The site examined on the Gcp-like domain-containing protein from Eubacteriales poses a problem of mixed chemistry. Isoleucine, valine and proline side chains lie among arginines and acidic residues, so a binder must cover nonpolar surface without leaving nearby charges unpartnered. A nanobody (VHH) was varied against this site. Each effect described here rests on a computed assessment of a predicted interface, and neither structures nor outcomes were measured.

Target sequence: MFILGIETTGRVGSVAIIDESGKTVNRVTTDSMSHLRELVPMIKELVDELGISLNELDAIAVSVGPGSFTGIRIGLATAKTLAQTLGKKCISVNSLEIFKEKADGDNKVAVIYNARRGQVYGAIYGNEGNELLVPGPYMLDEVLAVSKAYDDIKWYGDGVIAYADRLVGMNIAEPEEIYQSADMVCRCACQKLKRGEILDFAQLEPEYMRLPEAEQKLKDGRLAEEMARKMERYKN

Starting nanobody: QVQLVESGGGLVQPRGSLRLSCAASGFDFRYYFMSWYRQAPGKEREMVSTITPGGSSTNYSDSVKGRFTISRDNAKNTVYLHMNSLKPEDTAVYYCNAIGYDDDPWGQGTQVTVSS

Predicted starting complex, target first:
């Protein structure tokens, strides 16, 4: 059994293939999701390293967000194209949920992705993987406030680095574990496959989350201002 | 403040070897993806290799795969590019890059010249 995982929701993307034993082969991109071509050649390198063909894949798993808007689209397009061409089933994975497997008897998990200006996509998972803070868009202050109710939290995600001055003294994951990666997508996908949670490529949908700043602008009547400007035009 | 300084370039004969170094300062190097790029005269800058923060994963362009090896020493805030079996087409200015969230710091580059 071979599952391909695609993770492109952060600043750096990756692809991985996991086998029946739980072993993975991995490749990472550079700074940019600059070209769709970059992912497909990397995936070909993975199958070549394993000595298999693309047709031997059992499923294609993709992280659907939240995260980089451009990155989500690139990852989804790659997954859809491969699945359609190869006749393979898909597995969608929320980019925050892949971190729940890091929770265990020794630690809870907080994951935060940087969304700029004090905003994050975040979640907190208890020792059993239970949601202490549901995956969603938050102000960092909200995540920090919830986290104060619990001890033994280990922190993950690029938001930990971006807001490092707000997290002084916290238990920060090691560099090798702190970011979302395609091997984590693969591991999450294995569990979903065992539960029969599979999709046709046409059913893959992005997980966009509306950030708190955007919600505040709507609440402050920005839509009403736009409509008022349009009505002013008709009066003239 | 943020600084990347490449070294180790020079003139080398075909099939020769060089080791490039890039020393980083002004940020928490341990948590950054590091890359080498190169730019030959009259050509666009191209990716050569990338390494994850912990060093567990690497990527290489097809033109250097099997000949070049990227590595990092997080205790020394340094990333390396070991270049073997050098060819005239490897002649370029080599740059290191850290993948930033608001900024993409680059070094000033180090010249590698492989004589024909």
């Amino acid at each position: 059994m071979f599952i391909l995982g695609i993770e492109t929701t952060g600043r750096v993307g990756s692809v991985a293939i996991i086998d029946e034993s739980g072993k993975t082969v991995n490749r990472v991109t550079t700074d940019s999701m600059s070209h769709l071509r970059e992912l497909v050649p990397m995936i070909k390198e993975l199958v070549d390293e394993l000595g298999i063909s693309l047709n031997e894949l059992d499923a294609i798993a993709v992280s659907v967000g939240p995260g980089s808007f451009t990155g989500i689209r690139i990852g989804l397009a790659t997954a859809k194209t491969l699945a359609q061409t190869l006749g393979k089933k898909c597995i969608s994975v929320n980019s925050l949920e892949i971190f729940k497997e890091k929770a265990d008897g020794d630690n809870k998990v907080a994951v935060i992705y940087n969304a700029r200006r004090g905003q994050v996509y975040g979640a907190i998972y208890g020792n059993e993987g239970n949601e202490l803070l549901v995956p969603g868009p938050y102000m960092l202050d909200e995540v920090l406030a919830v986290s104060k109710a619990y001890d033994d939290i280990k922190w993950y995600g690029d938001g930990v680095i971006a807001y490092a001055d707000r997290l002084v003294g916290m238990n920060i994951a090691e560099p090798e574990e702190i970011y979302q990666s395609a091997d984590m997508v693969c591991r999450c996908a294995c569990q979903k496959l065992k539960r029969g949670e599979i999709l046709d490529f046409a059913q893959l949908e992005p997980e966009y989350m509306r950030l708190p700043e955007a919600e505040q602008k709507l609440k402050d009547g920005r839509l009403a201002e736009e409509m008022a400007r349009k009505m002013e035009r008709y009066k003239n | 403040q943020v600084q990347l300084v490449e070294s180790g370039g020079g003139l080398v004969q075909p099939r020769g070897s060089l080791r490039l170094s890039c020393a980083a300062s002004g940020f928490d190097f341990r948590y950054y993806f590091m890359s080498w790029y190169r730019q030959a005269p009259g050509k666009e800058r191209e990716m050569v290799s990338t390494i994850t923060p912990g060093g567990s994963s690497t990527n290489y362009s097809d033109s250097v795969k099997g000949r070049f090896t990227i590595s990092r020493d997080n205790a020394k805030n340094t990333v390396y590019l070991h270049m073997n079996s050098l060819k005239p087409e490897d002649t370029a200015v080599y740059y290191c890059n850290a993948i930033g969230y608001d900024d993409d710091p680059w070094g000033q580059g180090t010249q590698v010249t492989v004589s024909s």

Residues are numbered sequentially along each chain, not by an antibody scheme, and all replacements were in the binder. Initially, Tyr31 of CDR1 lay against the target's Ile161, Ile172, Pro175 and Ile178, CDR2 met target Val28, and CDR3 approached target Arg11.

## Design 1: CDR3 positions 99 and 101

Ile99→Thr/Tyr101→Ser increased predicted affinity over the starting nanobody. Ile99 had rested on target Val12 and Asp31, whereas threonine lay against Thr30. Tyr101 had only grazed target Arg11 and Asp158, but serine hydrogen-bonded to Asn114 and, through its backbone, to Arg11. The binder's Tyr32 and Asp102 also gained contacts, while Met47 and Gly100 lost theirs. Smaller polar residues may have seated the loop better, and the pair was carried forward.

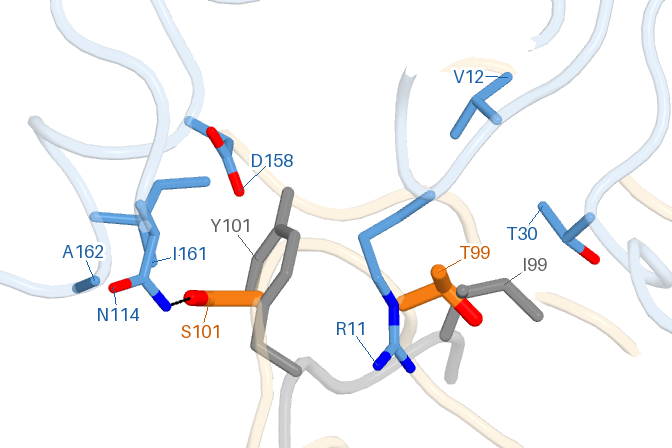
Ile99→Thr/Tyr101→Ser near target Arg11, Thr30 and Asn114, with old side chains gray, new ones orange and target residues blue. These views use one predicted model apiece and draw its polar contacts as dashes; a bond that most other predictions lack is treated as absent in the text.

## Design 2: Positions 33 and 101

Phe33→Gly/Ser101→Asn gave a far poorer predicted binder than the best design so far. No reliable pose emerged. Phe33 in CDR1 had covered target Val12, Thr30 and Tyr179, which glycine could not do, and asparagine may have disturbed the bonding of Ser101. Their shares of the loss could not be separated.

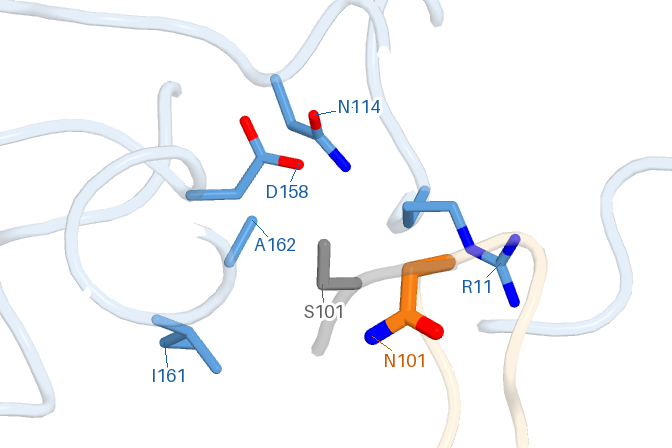
Ser101→Asn, laid onto the earlier pose, beside target Arg11, Asn114 and Asp158.

## Design 3: CDR2 positions 52 and 57

With Thr52→Ser/Ser57→Thr, predicted binding was stronger. The old residues had made only glancing contact with target Val28 and Asn26, respectively. Ser52 now hydrogen-bonded to target Glu176, and Thr57 packed against Val28. The exchange plausibly matched a hydroxyl to a carboxylate and a methyl group to a nonpolar neighbour. This became the best design so far.

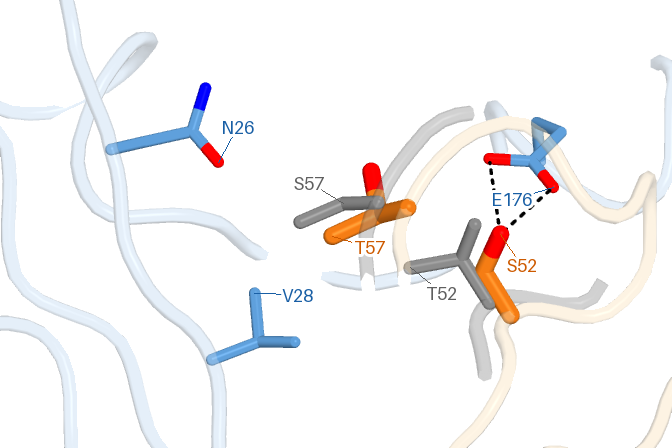
Thr52→Ser/Ser57→Thr with target Asn26, Val28 and Glu176.

## Design 4: Positions 35 and 99

Ser35→Trp/Thr99→Ala was predicted to be very harmful. The model could not place the binder with confidence. Ser35 in CDR1 had hydrogen-bonded to target Thr30, and Thr99 had lain against Thr30 and Arg11. Crowding by tryptophan, lost packing with alanine, or both could have been responsible.

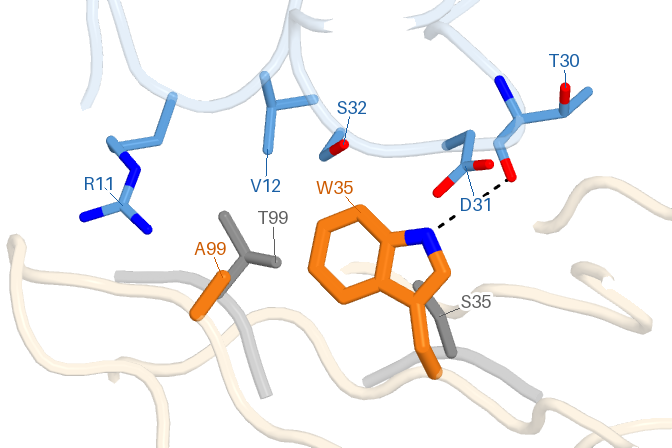
Ser35→Trp/Thr99→Ala near target Arg11, Val12, Thr30 and Asp31.

## Design 5: Alanine at position 101

Ser101→Ala decreased predicted affinity. In the best design so far, this serine hydrogen-bonded to target Asn114 and Asp158, with a backbone bond to Arg11. Alanine preserved its packing on target Asp158, Ile161 and Ala162 but bonded only to Asn114, through the backbone, while the binder's Gly100 took over the Arg11 bond. The serine hydroxyl thus appeared to matter.

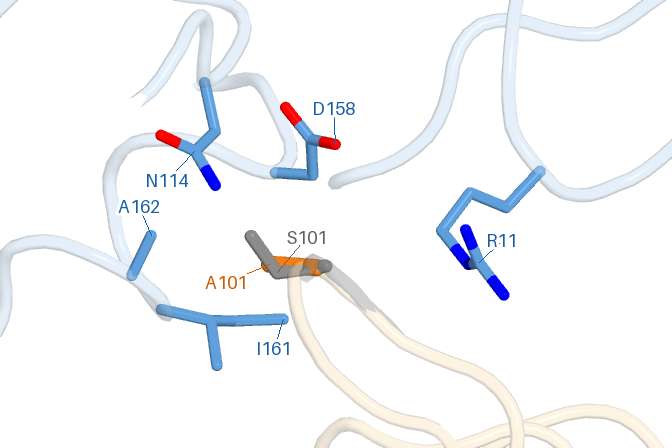
Ser101→Ala among target Arg11, Asn114, Asp158 and Ile161.

## Design 6: Tyrosine at position 101

Restoring the original residue by Ser101→Tyr also weakened predicted binding. Tyrosine made the same contacts as alanine, lacking serine's bonds to target Asp158 and Arg11. Its hydroxyl presumably sat too far from the backbone to substitute, and Ser101 was retained.

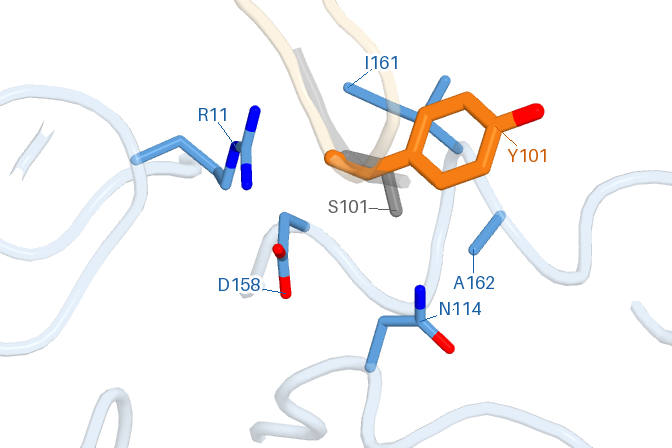
Ser101→Tyr among target Arg11, Asn114, Asp158 and Ile161.

## Design 7: Position 100

Gly100→Phe, in CDR3, was markedly inferior by the score. Glycine had only skirted target Arg11, Asp158, Ile161 and Tyr179. Phenylalanine packed against Arg11 and Val12, but the binder's Tyr31 lost its bond to the backbone of target Ala173. The ring may have shifted the binder, although the contacts did not account for so large a loss.

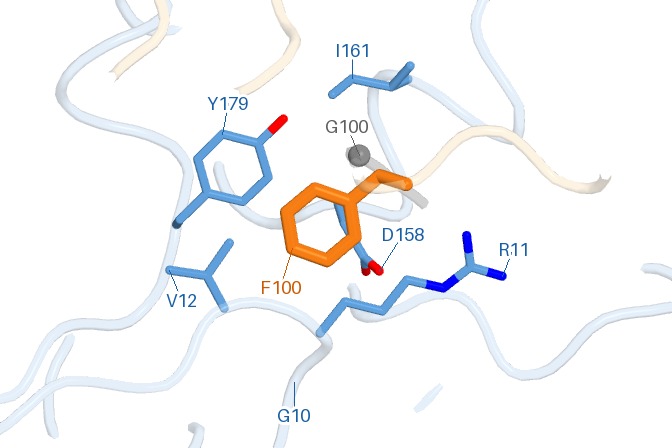
Gly100→Phe near target Arg11, Val12 and Tyr179.

## Design 8: Positions 35 and 54

Ser35→Thr/Gly54→Leu was predicted to be harmless, though not helpful. Threonine kept the hydrogen bond to target Thr30. Leu54 in CDR2 kept glycine's backbone bond to target Glu176 and added packing on Pro175 and Glu176. The extra contact brought no evident net gain, and the pair was not adopted.

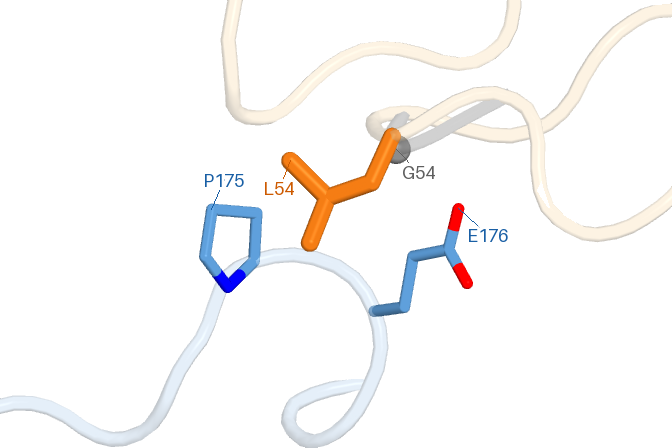
Gly54→Leu beside target Pro175 and Glu176.

## Design 9: Positions 54 and 101

Predicted affinity fell sharply with Gly54→Pro/Ser101→Tyr. No dependable pose was obtained. Tyr101 alone had been unfavourable but had left the complex intact, which implicated proline in the further damage. Proline constrains the backbone and lacks the amide hydrogen that glycine probably donated to target Glu176.

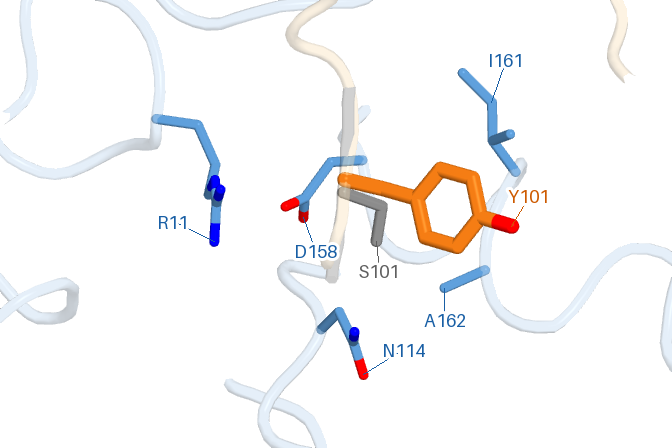
Ser101→Tyr with target Arg11, Asn114 and Asp158.

## Design 10: Lysine at position 31

Tyr31→Lys left predicted affinity essentially unchanged. Lysine retained packing on target Ile161 and Ile178 and the backbone bond to Tyr179, but gave up Ile172, Pro175 and the bond to Ala173. Its methylene chain may have partly replaced the ring, and the binder's Thr50 gained contact with target Thr30. Tyrosine stayed in the best design so far.

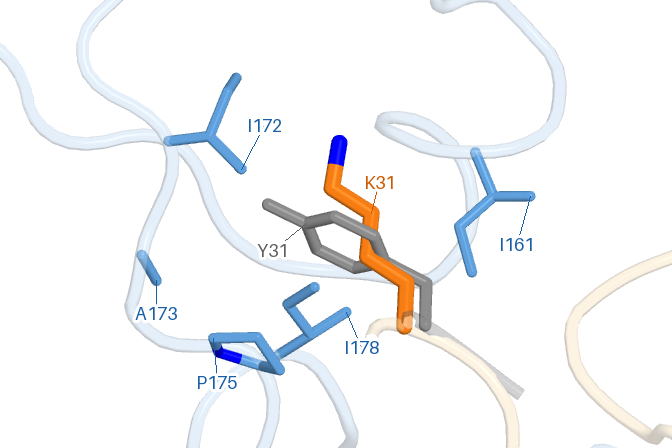
Tyr31→Lys against target Ile161, Ile172, Pro175 and Ile178.

## Design 11: Positions 30 and 31

Arg30→Lys/Tyr31→Arg made predicted binding much weaker. The resulting pose was too uncertain to interpret. Arg30 had merely brushed target Pro175, whereas Tyr31 had covered the nonpolar patch. Since lysine was tolerated at 31, charge alone was an unlikely explanation. The broad guanidinium group may have fitted poorly, but neither replacement was isolated.

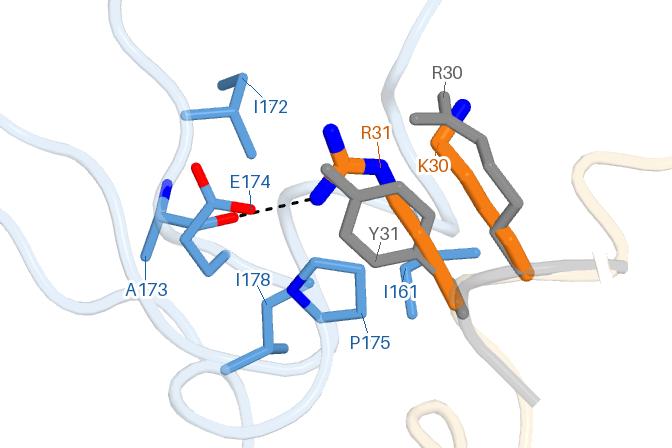
Arg30→Lys/Tyr31→Arg near target Ile161, Ile172, Pro175 and Ile178.

## Design 12: Positions 52 and 99

The Ser52→Gln/Thr99→Asp variant was a much poorer predicted binder. It yielded no trustworthy pose. Glutamine may have been too long to reproduce serine's bond to target Glu176, while aspartate put a charge where threonine had packed against target Arg11 and Thr30. Either could have caused the decline.

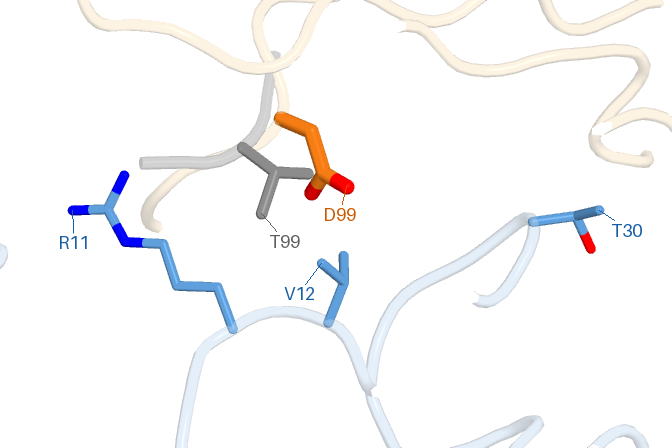
Thr99→Asp near target Arg11, Val12 and Thr30.

## Design 13: Position 53

Pro53→Ser, in CDR2, was predicted to be harmful. Serine preserved proline's contact with target Pro175 and added a hydrogen bond to that residue's backbone, while the binder's Phe33 gained packing on target Val28. The contacts therefore did not explain the outcome, and lost loop rigidity was one possible cause.

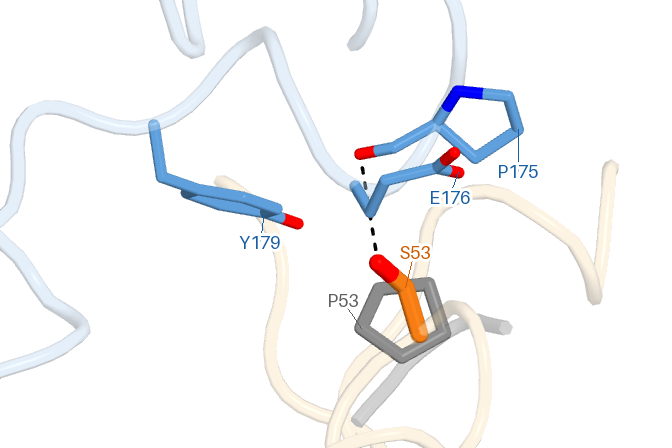
Pro53→Ser with target Pro175, Glu176 and Tyr179.

## Design 14: Phenylalanine at position 31

Tyr31→Phe was superior by the score. The ring kept its packing on target Ile161, Ile172, Pro175 and Ile178, and the backbone bond to Tyr179 persisted. Only the hydrogen bond to the backbone of Ala173 disappeared. As with lysine, that bond seemed dispensable, perhaps because it did not repay the cost of stripping water from the hydroxyl. The variant became the best design so far.

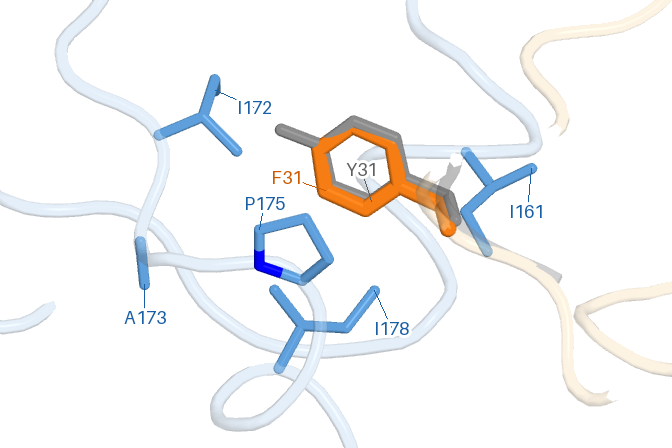
Tyr31→Phe with target Ile161, Ile172, Ala173, Pro175 and Ile178.

## Design 15: Positions 31 and 32

Phe31→Val/Tyr32→Ala greatly decreased predicted affinity. The binder could no longer be positioned reliably. Both CDR1 rings had rested on target Ile161, with Phe31 spanning the wider patch. Shortening them together probably left too much of this surface uncovered.

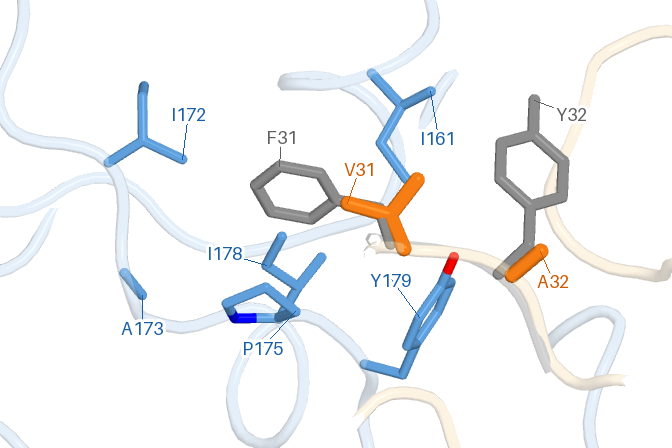
Phe31→Val/Tyr32→Ala near target Ile161, Pro175, Ile178 and Tyr179.

## Design 16: Positions 56 and 104

For Ser56→Val/Asp104→Val, predicted binding was far weaker. Ser56 in CDR2 had hydrogen-bonded to target Glu176 through side chain and backbone, whereas valine merely packed there. Asp104 in CDR3 had formed a salt bridge with target Arg11, and its replacement made no stable contact. The binder's Ser101 also lost its bonds to Arg11 and Asn114. Depriving these target charges of their partners was the likely cost.

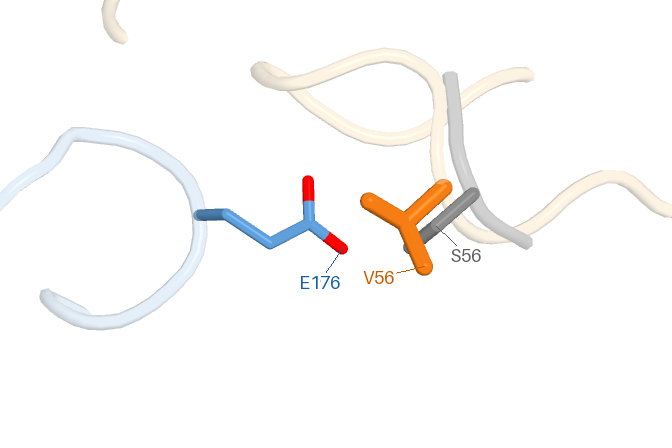
Ser56→Val beside target Glu176.

## Design 17: Position 32

Tyr32→Phe gave a poorer predicted binder. The ring still packed against target Ile161, but the binder's Ser101 lost its hydrogen bonds to target Asn114 and Asp158. Unlike the hydroxyl at position 31, this one may have helped organise the neighbouring polar contacts.

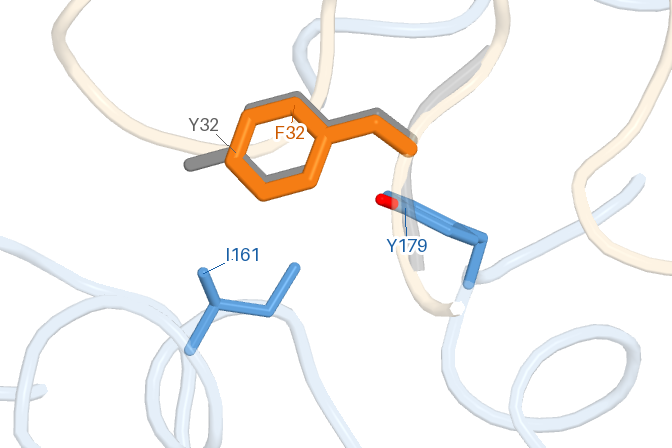
Tyr32→Phe with target Ile161 and Tyr179.

## The resulting nanobody

The best design overall was design 14, carrying Tyr31→Phe/Thr52→Ser/Ser57→Thr/Ile99→Thr/Tyr101→Ser. It was a far better predicted binder than the starting nanobody, although its modelled interface was only moderately confident.

Final sequence: QVQLVESGGGLVQPRGSLRLSCAASGFDFRFYFMSWYRQAPGKEREMVSTISPGGSTTNYSDSVKGRFTISRDNAKNTVYLHMNSLKPEDTAVYYCNATGSDDDPWGQGTQVTVSS

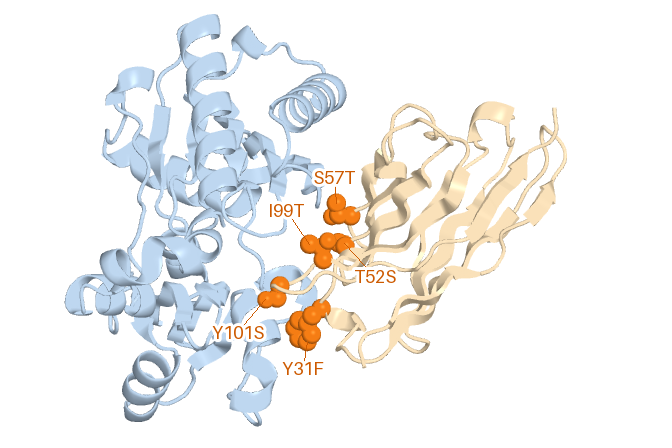
The whole final complex, with the target pale blue, the binder pale orange and side chains differing from the start as orange spheres.

## What the predictions favoured

On the nonpolar surface, the predictions favoured phenylalanine at binder position 31 over the target's Ile161, Ile172, Pro175 and Ile178, with tyrosine at 32 and proline at 53. Phe33 against target Val12 and Tyr179, and Thr57 against Val28, added packing, though neither was tested alone.

At the polar surfaces, short hydrogen-bonding side chains were preferred, most clearly Ser101 facing target Asn114 and Asp158. Paired replacements gave less direct support for Ser52 and Ser56 at target Glu176, serine or threonine at 35 and Thr99 at Thr30, and Asp104 at Arg11.

The predictions argued against a bulky ring at position 100 and against alanine or tyrosine at 101. They also disfavoured combinations that put proline at 54, shortened the CDR1 aromatics or removed the partners of target Arg11 and Glu176. Additional contacts were not in themselves enough to strengthen predicted binding.